Side-chain swaps in a minibinder against a Bacillota terminase

The binder covered a largely helical surface of a terminase from Bacillota, where exposed leucines and aromatic rings lay among charged side chains, and extended onto the acidic stretch near the target's C-terminus. All structures and binding outcomes here were predicted computationally, and none was measured.

Target sequence: MSKMSKETKIKRRLKELTTIYSKLPEKKRSIAEPLIKNAAFMEVELEELRVIIAQNGASEEYKNGENQYGRKASADLQSYNSLLKSYNMVNSRLEAMLPPEEETDELTAFLEGNE

Starting binder, 94 residues: SFFPLSFLDFLLNYSGGDDDDDDNFKLFAYAMPNADILIEEEFKKTLSREELEKALKLAKKEYKKKKIKQGGASWFKLQVYKYIIEAAEKLLAQ

This is the structural model for those sequences.
Amino acid sequence: MSKMSKETKIKRRLKELTTIYSKLPEKKRSIAEPLIKNAAFMEVELEELRVIIAQNGASEEYKNGENQYGRKASADLQSYNSLLKSYNMVNSRLEAMLPPEEETDELTAFLEGNE
Amino acid sequence: SFFPLSFLDFLLNYSGGDDDDDDNFKLFAYAMPNADILIEEEFKKTLSREELEKALKLAKKEYKKKKIKQGGASWFKLQVYKYIIEAAEKLLAQ
Repeated sequence: MSKMSKETKIKRRLKELTTIYSKLPEKKRSIAEPLIKNAAFMEVELEELRVIIAQNGASEEYKNGENQYGRKASADLQSYNSLLKSYNMVNSRLEAMLPPEEETDELTAFLEGNE
Repeated sequence: SFFPLSFLDFLLNYSGGDDDDDDNFKLFAYAMPNADILIEEEFKKTLSREELEKALKLAKKEYKKKKIKQGGASWFKLQVYKYIIEAAEKLLAQ
């Protein structure tokens, strides 16, 4: 059993997104294609950064002086934030190309009913 | 409990668009890397084993629906359902 490579994860996600948007008219598909490529890459990168952050923590310790210590956002969390902002912009454009979907969330209803 | 309702509602309804509410973005960006642990802790405190089993079943159902219909448009929600599934499975395995 082998771990799927980052490149394989991106290609798999790109195929999924291409299928979702494949029903759009050709002109809209041409606009969506570069957005889909970016989204697939960004989604995989965000998840890989999340795993790293979960292993190493969201903050890192640093020294403010002798016997004084503080914490700040790790370089990985800072990268995650930056990438997440870029992804939000791409994803917002992609979502706008699909019709809105009305669905009942049965999980949320169940959890609310238990409170 | 405020945590499962308010926190899960926040994560599931987070708008990733152009909204520049810095505090909400920072909370979301901090919570998402730790979401599985945060969800697990709250589920352990608030749900019985039977409720965990039902929550897991419903989360898998919602995940399949969202993945098929709204891959890109629902990516954040897909991740939250994934983390709910992982947390519930971990607790049920104990």

Binder helices 3 and 5 met the target around Arg50, Leu84 and Tyr87, while helix 4 lay along target Leu107 and Phe110. Each design was built from the reference, the best binder so far, and its swaps were carried forward only if it improved on that reference. Below, swapped residues belong to the binder, and the partners they touched belong to the target.

1. The first design combined G16A, D19F, P33I and E51D. Gly16 had grazed Asn88, Asp19 lacked a steady partner, Pro33 met Arg50, Ile53 and Tyr80, and Glu51 touched Phe110 and Asn114. With these swaps, predicted binding came out stronger, and the design became the reference. Ala16 formed a backbone hydrogen bond to Asn88, Phe19 covered Leu84, Lys85 and Asn88, and Ile33 added packing against Arg50, while Asp51 kept only Phe110. Greater nonpolar burial probably helped, though no single swap could be credited.

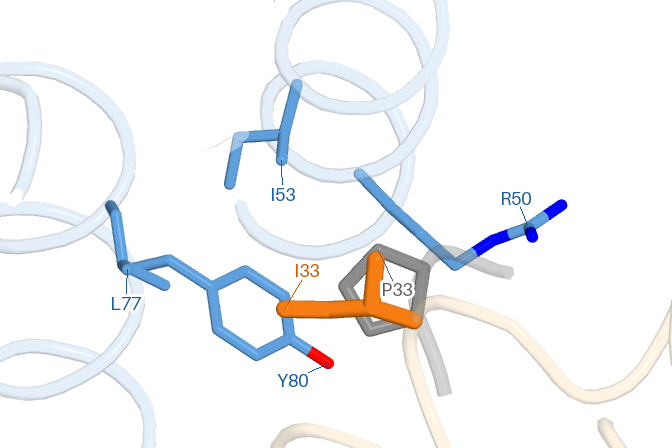
P33I beside target Arg50, Ile53 and Tyr80, with the old side chain gray, the new one orange and target residues blue. Each close-up shows one of several predicted models, with close polar atoms joined by dashes; the text goes by what most predictions agree on, which may be fewer bonds.

2. D9L and D36P replaced a helix 1 aspartate close to Glu112 and a helix 3 aspartate salt-bridged to Arg50. With both in place, the target was predicted to be engaged better, and this design became the reference. Leu9 brushed Thr108 and Glu112, and Pro36 rested against Arg50. Relief of charge repulsion may have outweighed losing both that bridge and another between binder Lys82 and target Glu47.

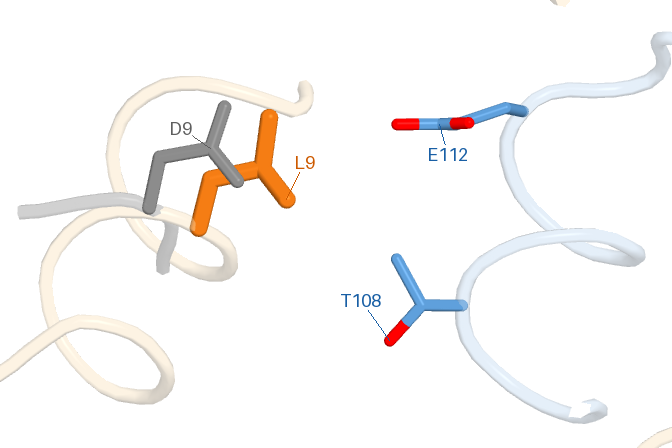
D9L beside target Thr108 and Glu112.

3. F25H and L58Y altered Phe25, which lay against Asn81, Leu84 and Lys85, and Leu58, against Glu106, Leu107 and Phe110. As a result, predicted affinity decreased. Tyr58 kept the same partners, while His25 retained Leu84 and Lys85 and hydrogen-bonded to the Asn81 backbone. A more polar ring may have covered target Leu84 less favorably.

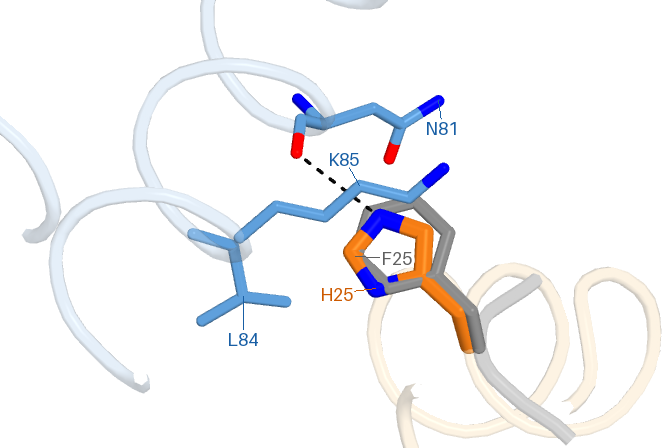
F25H beside target Asn81, Leu84 and Lys85.

4. Y14L and N34Q changed a loop tyrosine hydrogen-bonded to Asn88 and an asparagine that skimmed Tyr69. With this pair, computed binding came out weaker than for the reference. Neither new residue held a steady contact, suggesting that the tyrosine's hydrogen bond and packing had been useful.

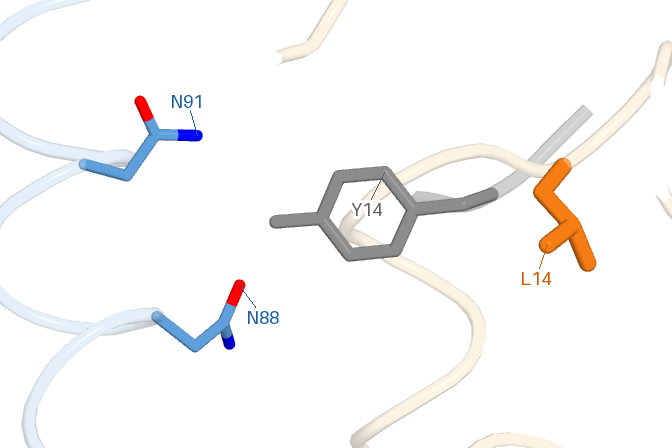
Y14L beside target Asn88 and Asn91.

5. A59L and E62R lay in helix 4, where Ala59 grazed Leu107 and Glu62 bonded to the Glu106 backbone beside the like-charged Asp105. With them in place, modelled engagement was far worse. Leu59 reached Leu107 and Arg62 formed a salt bridge with Asp105, both apparently favorable. However, binder Tyr14 and Ala16 lost their hydrogen bonds to Asn88, so the added bulk may have disturbed the fit elsewhere.

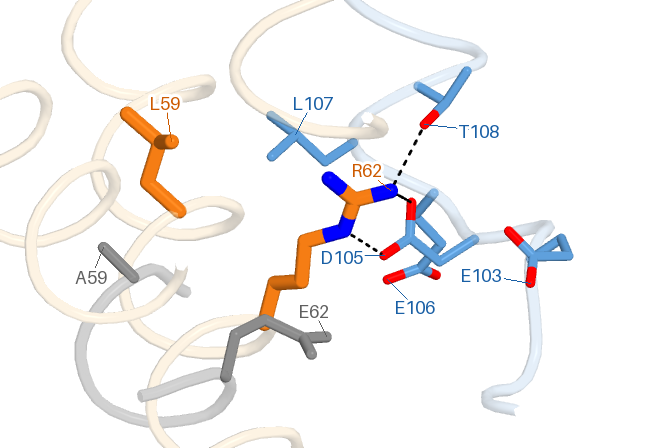
E62R and A59L beside target Asp105, Glu106, Leu107 and Thr108.

6. F28I and L47I replaced a helix 3 ring resting on Leu84 and a loop leucine in marginal contact with Leu111. As a result, predicted affinity fell sharply. Ile47 behaved much as before, but Ile28 lost contact, and binder Phe19 also left Leu84. The shorter, branched side chain probably lacked the reach to cover that leucine.

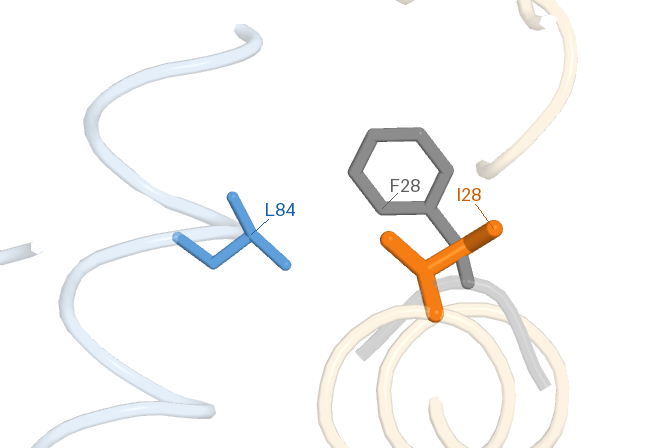
F28I beside target Leu84.

7. L5I, K61D, K66R and L78P came together. Leu5 had touched Glu112, Lys61 and Lys66 had paired with Glu106 and Glu101, and Leu78 had grazed Arg13. With these swaps, predicted binding came out weaker. Ile5 moved to Leu111 and Arg66 preserved its salt bridge, but Asp61 and Pro78 had no steady partners. Charge reversal near an acidic surface, or proline within helix 5, could have been responsible.

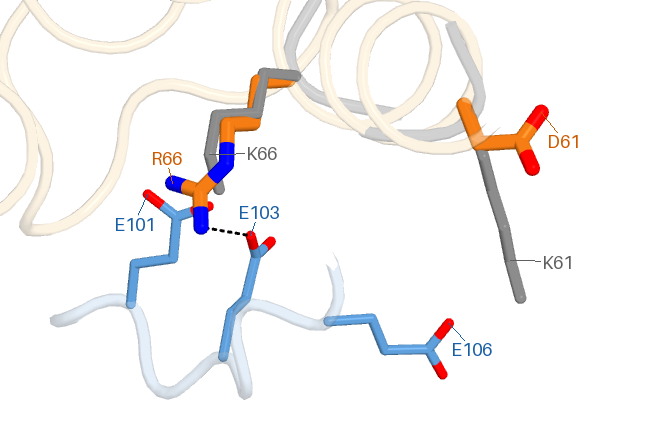
K66R and K61D beside target Glu101, Glu103 and Glu106.

8. The next design carried Y14F, S74Y, W75A and Y83F. Trp75 had lain across Glu43, Leu46 and Tyr87, while hydrogen bonds joined Tyr14 to Asn88, Ser74 to Glu95, and Tyr83 to Glu47 and Arg50. With the swaps in place, computed engagement was far worse. Those bonds disappeared and Ala75 reached only Tyr87. A new bond from Tyr74 to Glu101 apparently could not compensate.

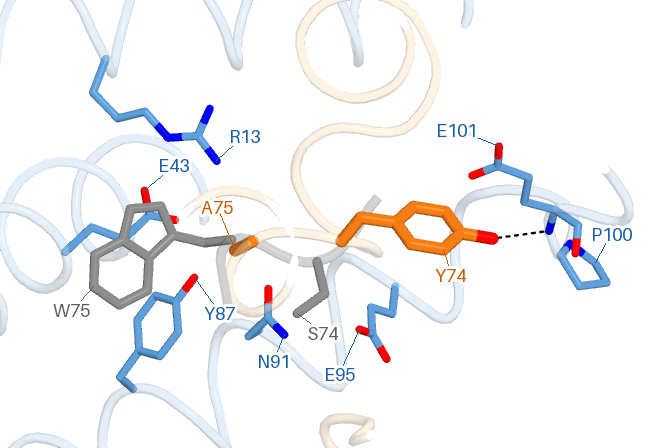
W75A and S74Y beside target Glu43, Tyr87, Glu95 and Glu101.

9. I33Y, L58Y, A73K and W75K affected Ile33 on Ile53 and Tyr80, Leu58 on Leu107 and Phe110, Ala73 near Glu95, and Trp75 on Leu46 and Tyr87. As a result, expected affinity dropped steeply. The binder could not be placed reliably, leaving no contacts to explain the loss, although disturbing several hydrophobic patches at once was a plausible cause.

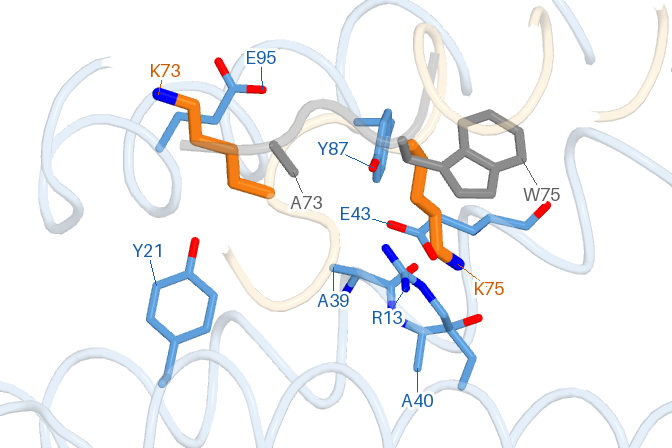
A73K and W75K with target Glu43, Tyr87 and Glu95.

10. F19A, Y30N, L58H and G72K followed. Phe19 had covered Leu84 and Asn88, Tyr30 skimmed Tyr69, Leu58 sat against Leu107 and Phe110, and Gly72 shared a backbone hydrogen bond with Pro99. With these swaps, predicted binding came out much weaker. His58 kept its partners, but Ala19 left Leu84, Asn30 lost contact, and Lys72 traded the bond for contact with Glu95 and Pro100. Lost hydrophobic cover and a less flexible loop may both have contributed.

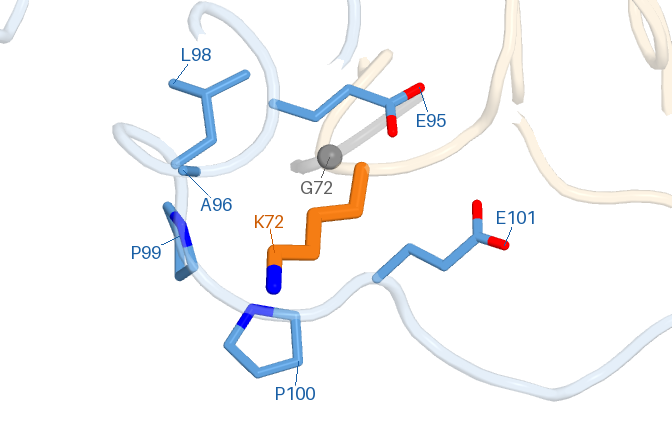
G72K beside target Glu95, Pro99 and Pro100.

11. A73K and S74G altered the loop before helix 5, where Ala73 brushed Glu95 and Glu101 and the Ser74 backbone bonded to Glu95. With both in place, the target was predicted to be engaged about as well as by the reference, which was retained. Lys73 remained peripheral and Gly74 kept the bond, presumably because it required no side chain.

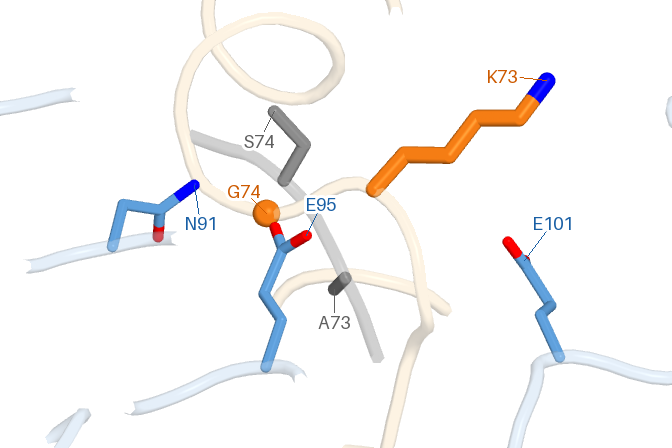
A73K and S74G with target Asn91, Glu95 and Glu101.

12. F25D and W75F changed the rings lying against Leu84 and Tyr87, respectively. As a result, computed affinity decreased. Phe75 kept the tryptophan's partners, whereas Asp25 only grazed Leu84, Lys85 and Asn88. A carboxylate beside target Leu84 seemed the likelier liability, though the smaller ring might also have mattered.

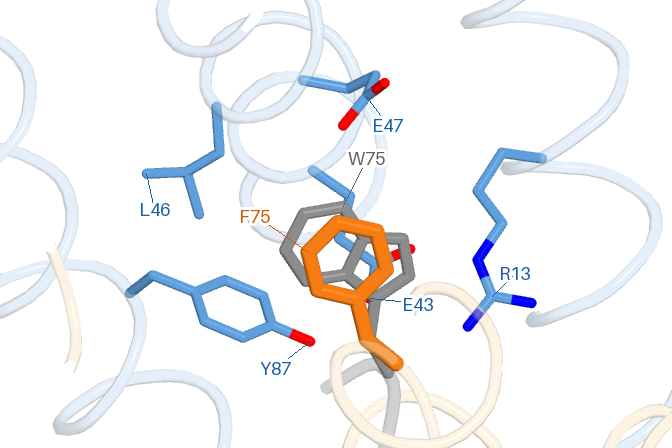
W75F beside target Glu43, Leu46 and Tyr87.

13. F43A and K77A shortened Phe43, which leaned on Leu111, and Lys77, which scarcely reached Glu101. With these swaps, predicted binding came out about equal, and the reference stood. Neither alanine held a contact, but binder Leu5 settled against Leu111, perhaps standing in for the ring.

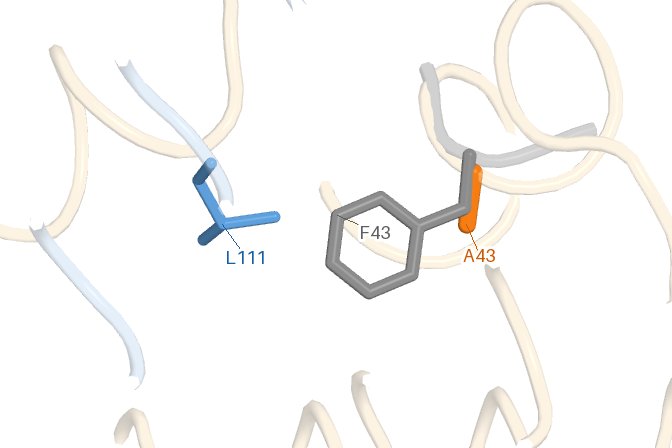
F43A beside target Leu111.

14. I33V and Y81F trimmed Ile33, which met Arg50, Ile53 and Tyr80, and Tyr81, which touched Leu107 and hydrogen-bonded to Asp105. With both in place, modelled engagement was worse. Val33 kept the same partners and Phe81 still packed, but the Asp105 bond vanished, as did that from binder Tyr14 to Asn88. The missing hydroxyl was a likely, though not isolated, cause.

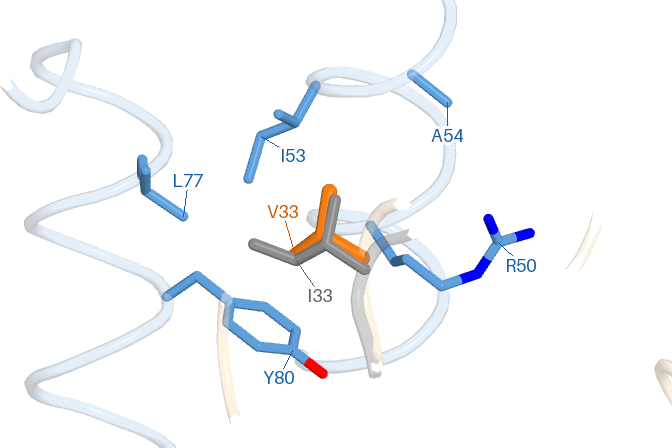
I33V beside target Arg50, Ile53 and Tyr80.

15. S1H, I33D, K54Y and K66N replaced the unengaged Ser1, Ile33 on Arg50, Ile53 and Tyr80, Lys54 on Phe110, and Lys66 paired with Glu101. As a result, predicted affinity decreased greatly. The binder shifted, and although Tyr54 stayed on Phe110, Asp33 only skimmed Ile53 and Asn66 lost the salt bridge. Aspartate probably suited this largely nonpolar patch poorly, despite the nearby arginine.

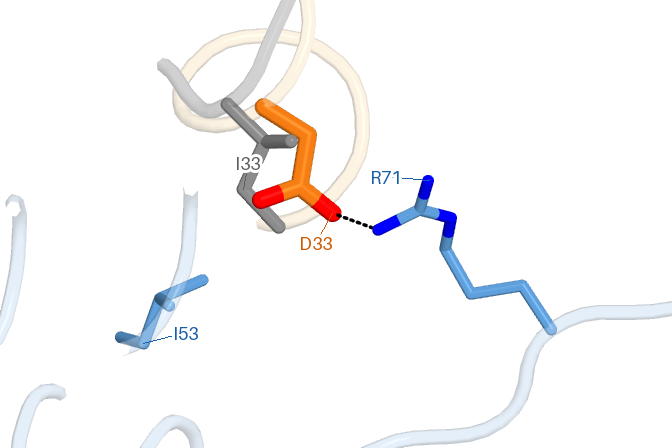
I33D with target Ile53 and Arg71.

16. F25Y and A29K enlarged two helix 3 residues: Phe25, against Asn81, Leu84 and Lys85, and Ala29, lightly touching Tyr80, Asn81 and Leu84. With this pair, computed binding came out far weaker. Tyr25 bonded to Asn88 and Lys29 to Asn81, but binder Tyr14 and Ala16 lost their Asn88 bonds and binder Phe19 left Leu84. The new polar groups may have displaced better interactions.

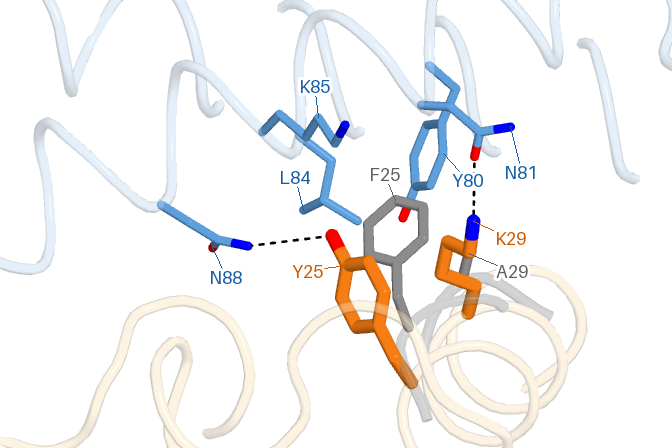
F25Y and A29K beside target Asn81, Leu84 and Asn88.

17. Y30L, I33D, W75R and Y81K changed Tyr30 near Tyr69, Ile33 on Ile53, Trp75 on Leu46 and Tyr81 on Leu107. With them in place, predicted engagement was far worse. No dependable arrangement of the complex emerged, possibly because charges now occupied three positions that had supplied hydrophobic packing.

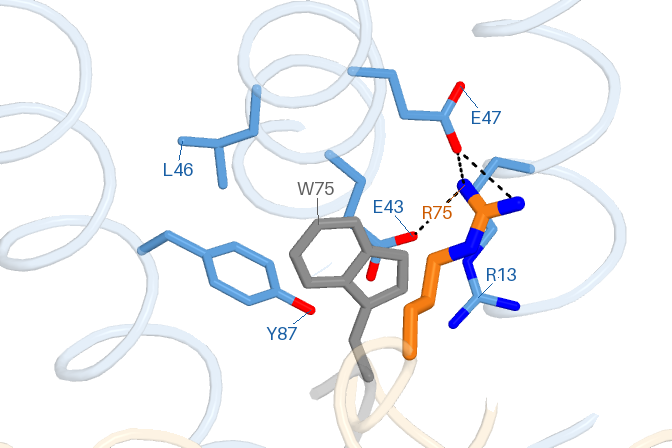
W75R with target Glu43, Leu46 and Tyr87.

18. A55W, A59I, F76I and I84Y involved Ala55 on Phe110, Ala59 near Leu107, Phe76 on Leu84 and Tyr87, and Ile84 on Leu107. As a result, expected affinity fell sharply. Trp55 and Ile59 made contact, but Ile76 and Tyr84 did not, and binder Asp51 and Lys54 left Phe110. Crowding along helix 4 and loss of the helix 5 ring were both plausible causes.

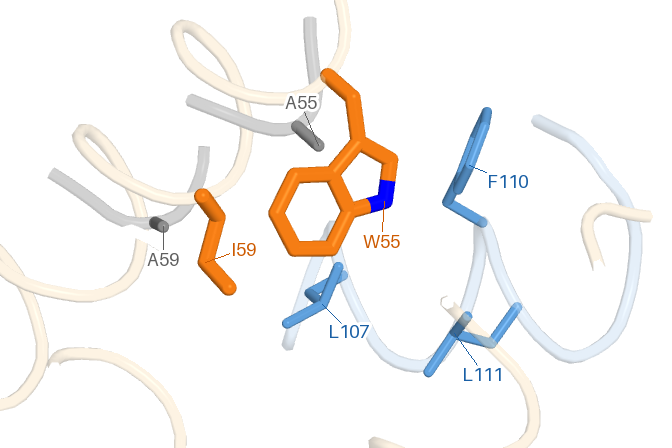
A55W and A59I beside target Leu107, Phe110 and Leu111.

19. L5P and F76H replaced Leu5, which rested on Glu112, and Phe76, which lay against Leu84 and Tyr87. With these swaps, predicted binding came out much weaker. Neither new residue held a steady contact. Histidine was probably a poor substitute on that hydrophobic patch, and proline may also have altered helix 1.

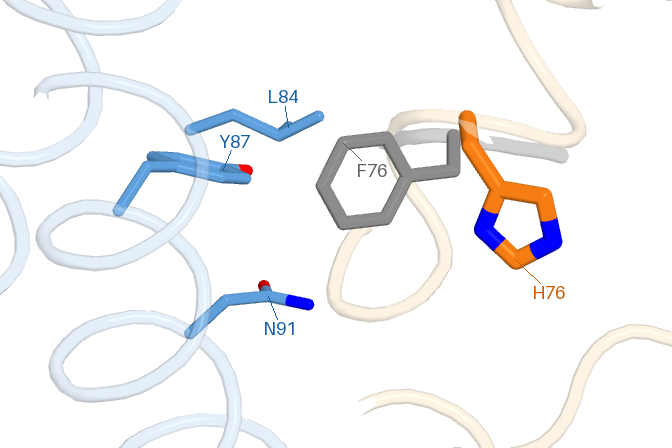
F76H beside target Leu84, Tyr87 and Asn91.

Design 2 was the best overall, carrying D9L, G16A, D19F, P33I, D36P and E51D. It was predicted to bind far better than the starting binder, and its interface was modelled with confidence.

Final sequence: SFFPLSFLLFLLNYSAGDFDDDDNFKLFAYAMINAPILIEEEFKKTLSREDLEKALKLAKKEYKKKKIKQGGASWFKLQVYKYIIEAAEKLLAQ

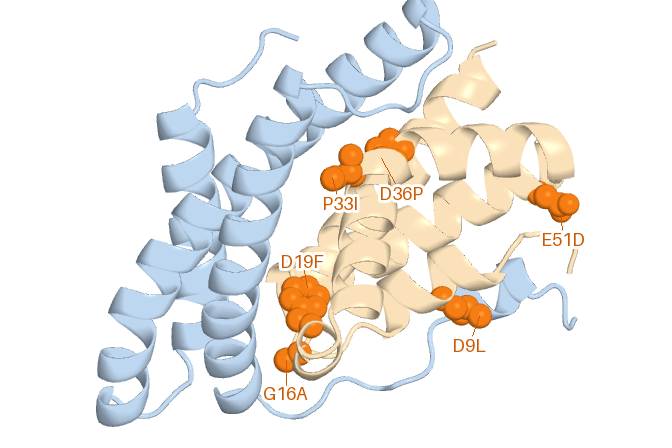
The final complex, with the target pale blue, the binder pale orange and side chains differing from the start shown as orange spheres.

Because swaps came in groups, preferences at single positions remained inferences. The predictions favored phenylalanines at binder positions 19, 25, 28 and 76 around target Leu84, isoleucine at 33 against Ile53 and Tyr80, tryptophan at 75 across Leu46 and Tyr87, and leucine at 58 on Leu107 and Phe110. Around this hydrophobic core they favored hydrogen-bonding tyrosines at 14, 81 and 83, positive charges at 61 and 66 facing target glutamates, and an uncharged residue at 9. Binder positions 43, 73, 74 and 77 tolerated the swaps tried. The predictions argued against polar or charged replacements in the core and against bulk at binder positions 29, 55 and 59, even where it created new contacts.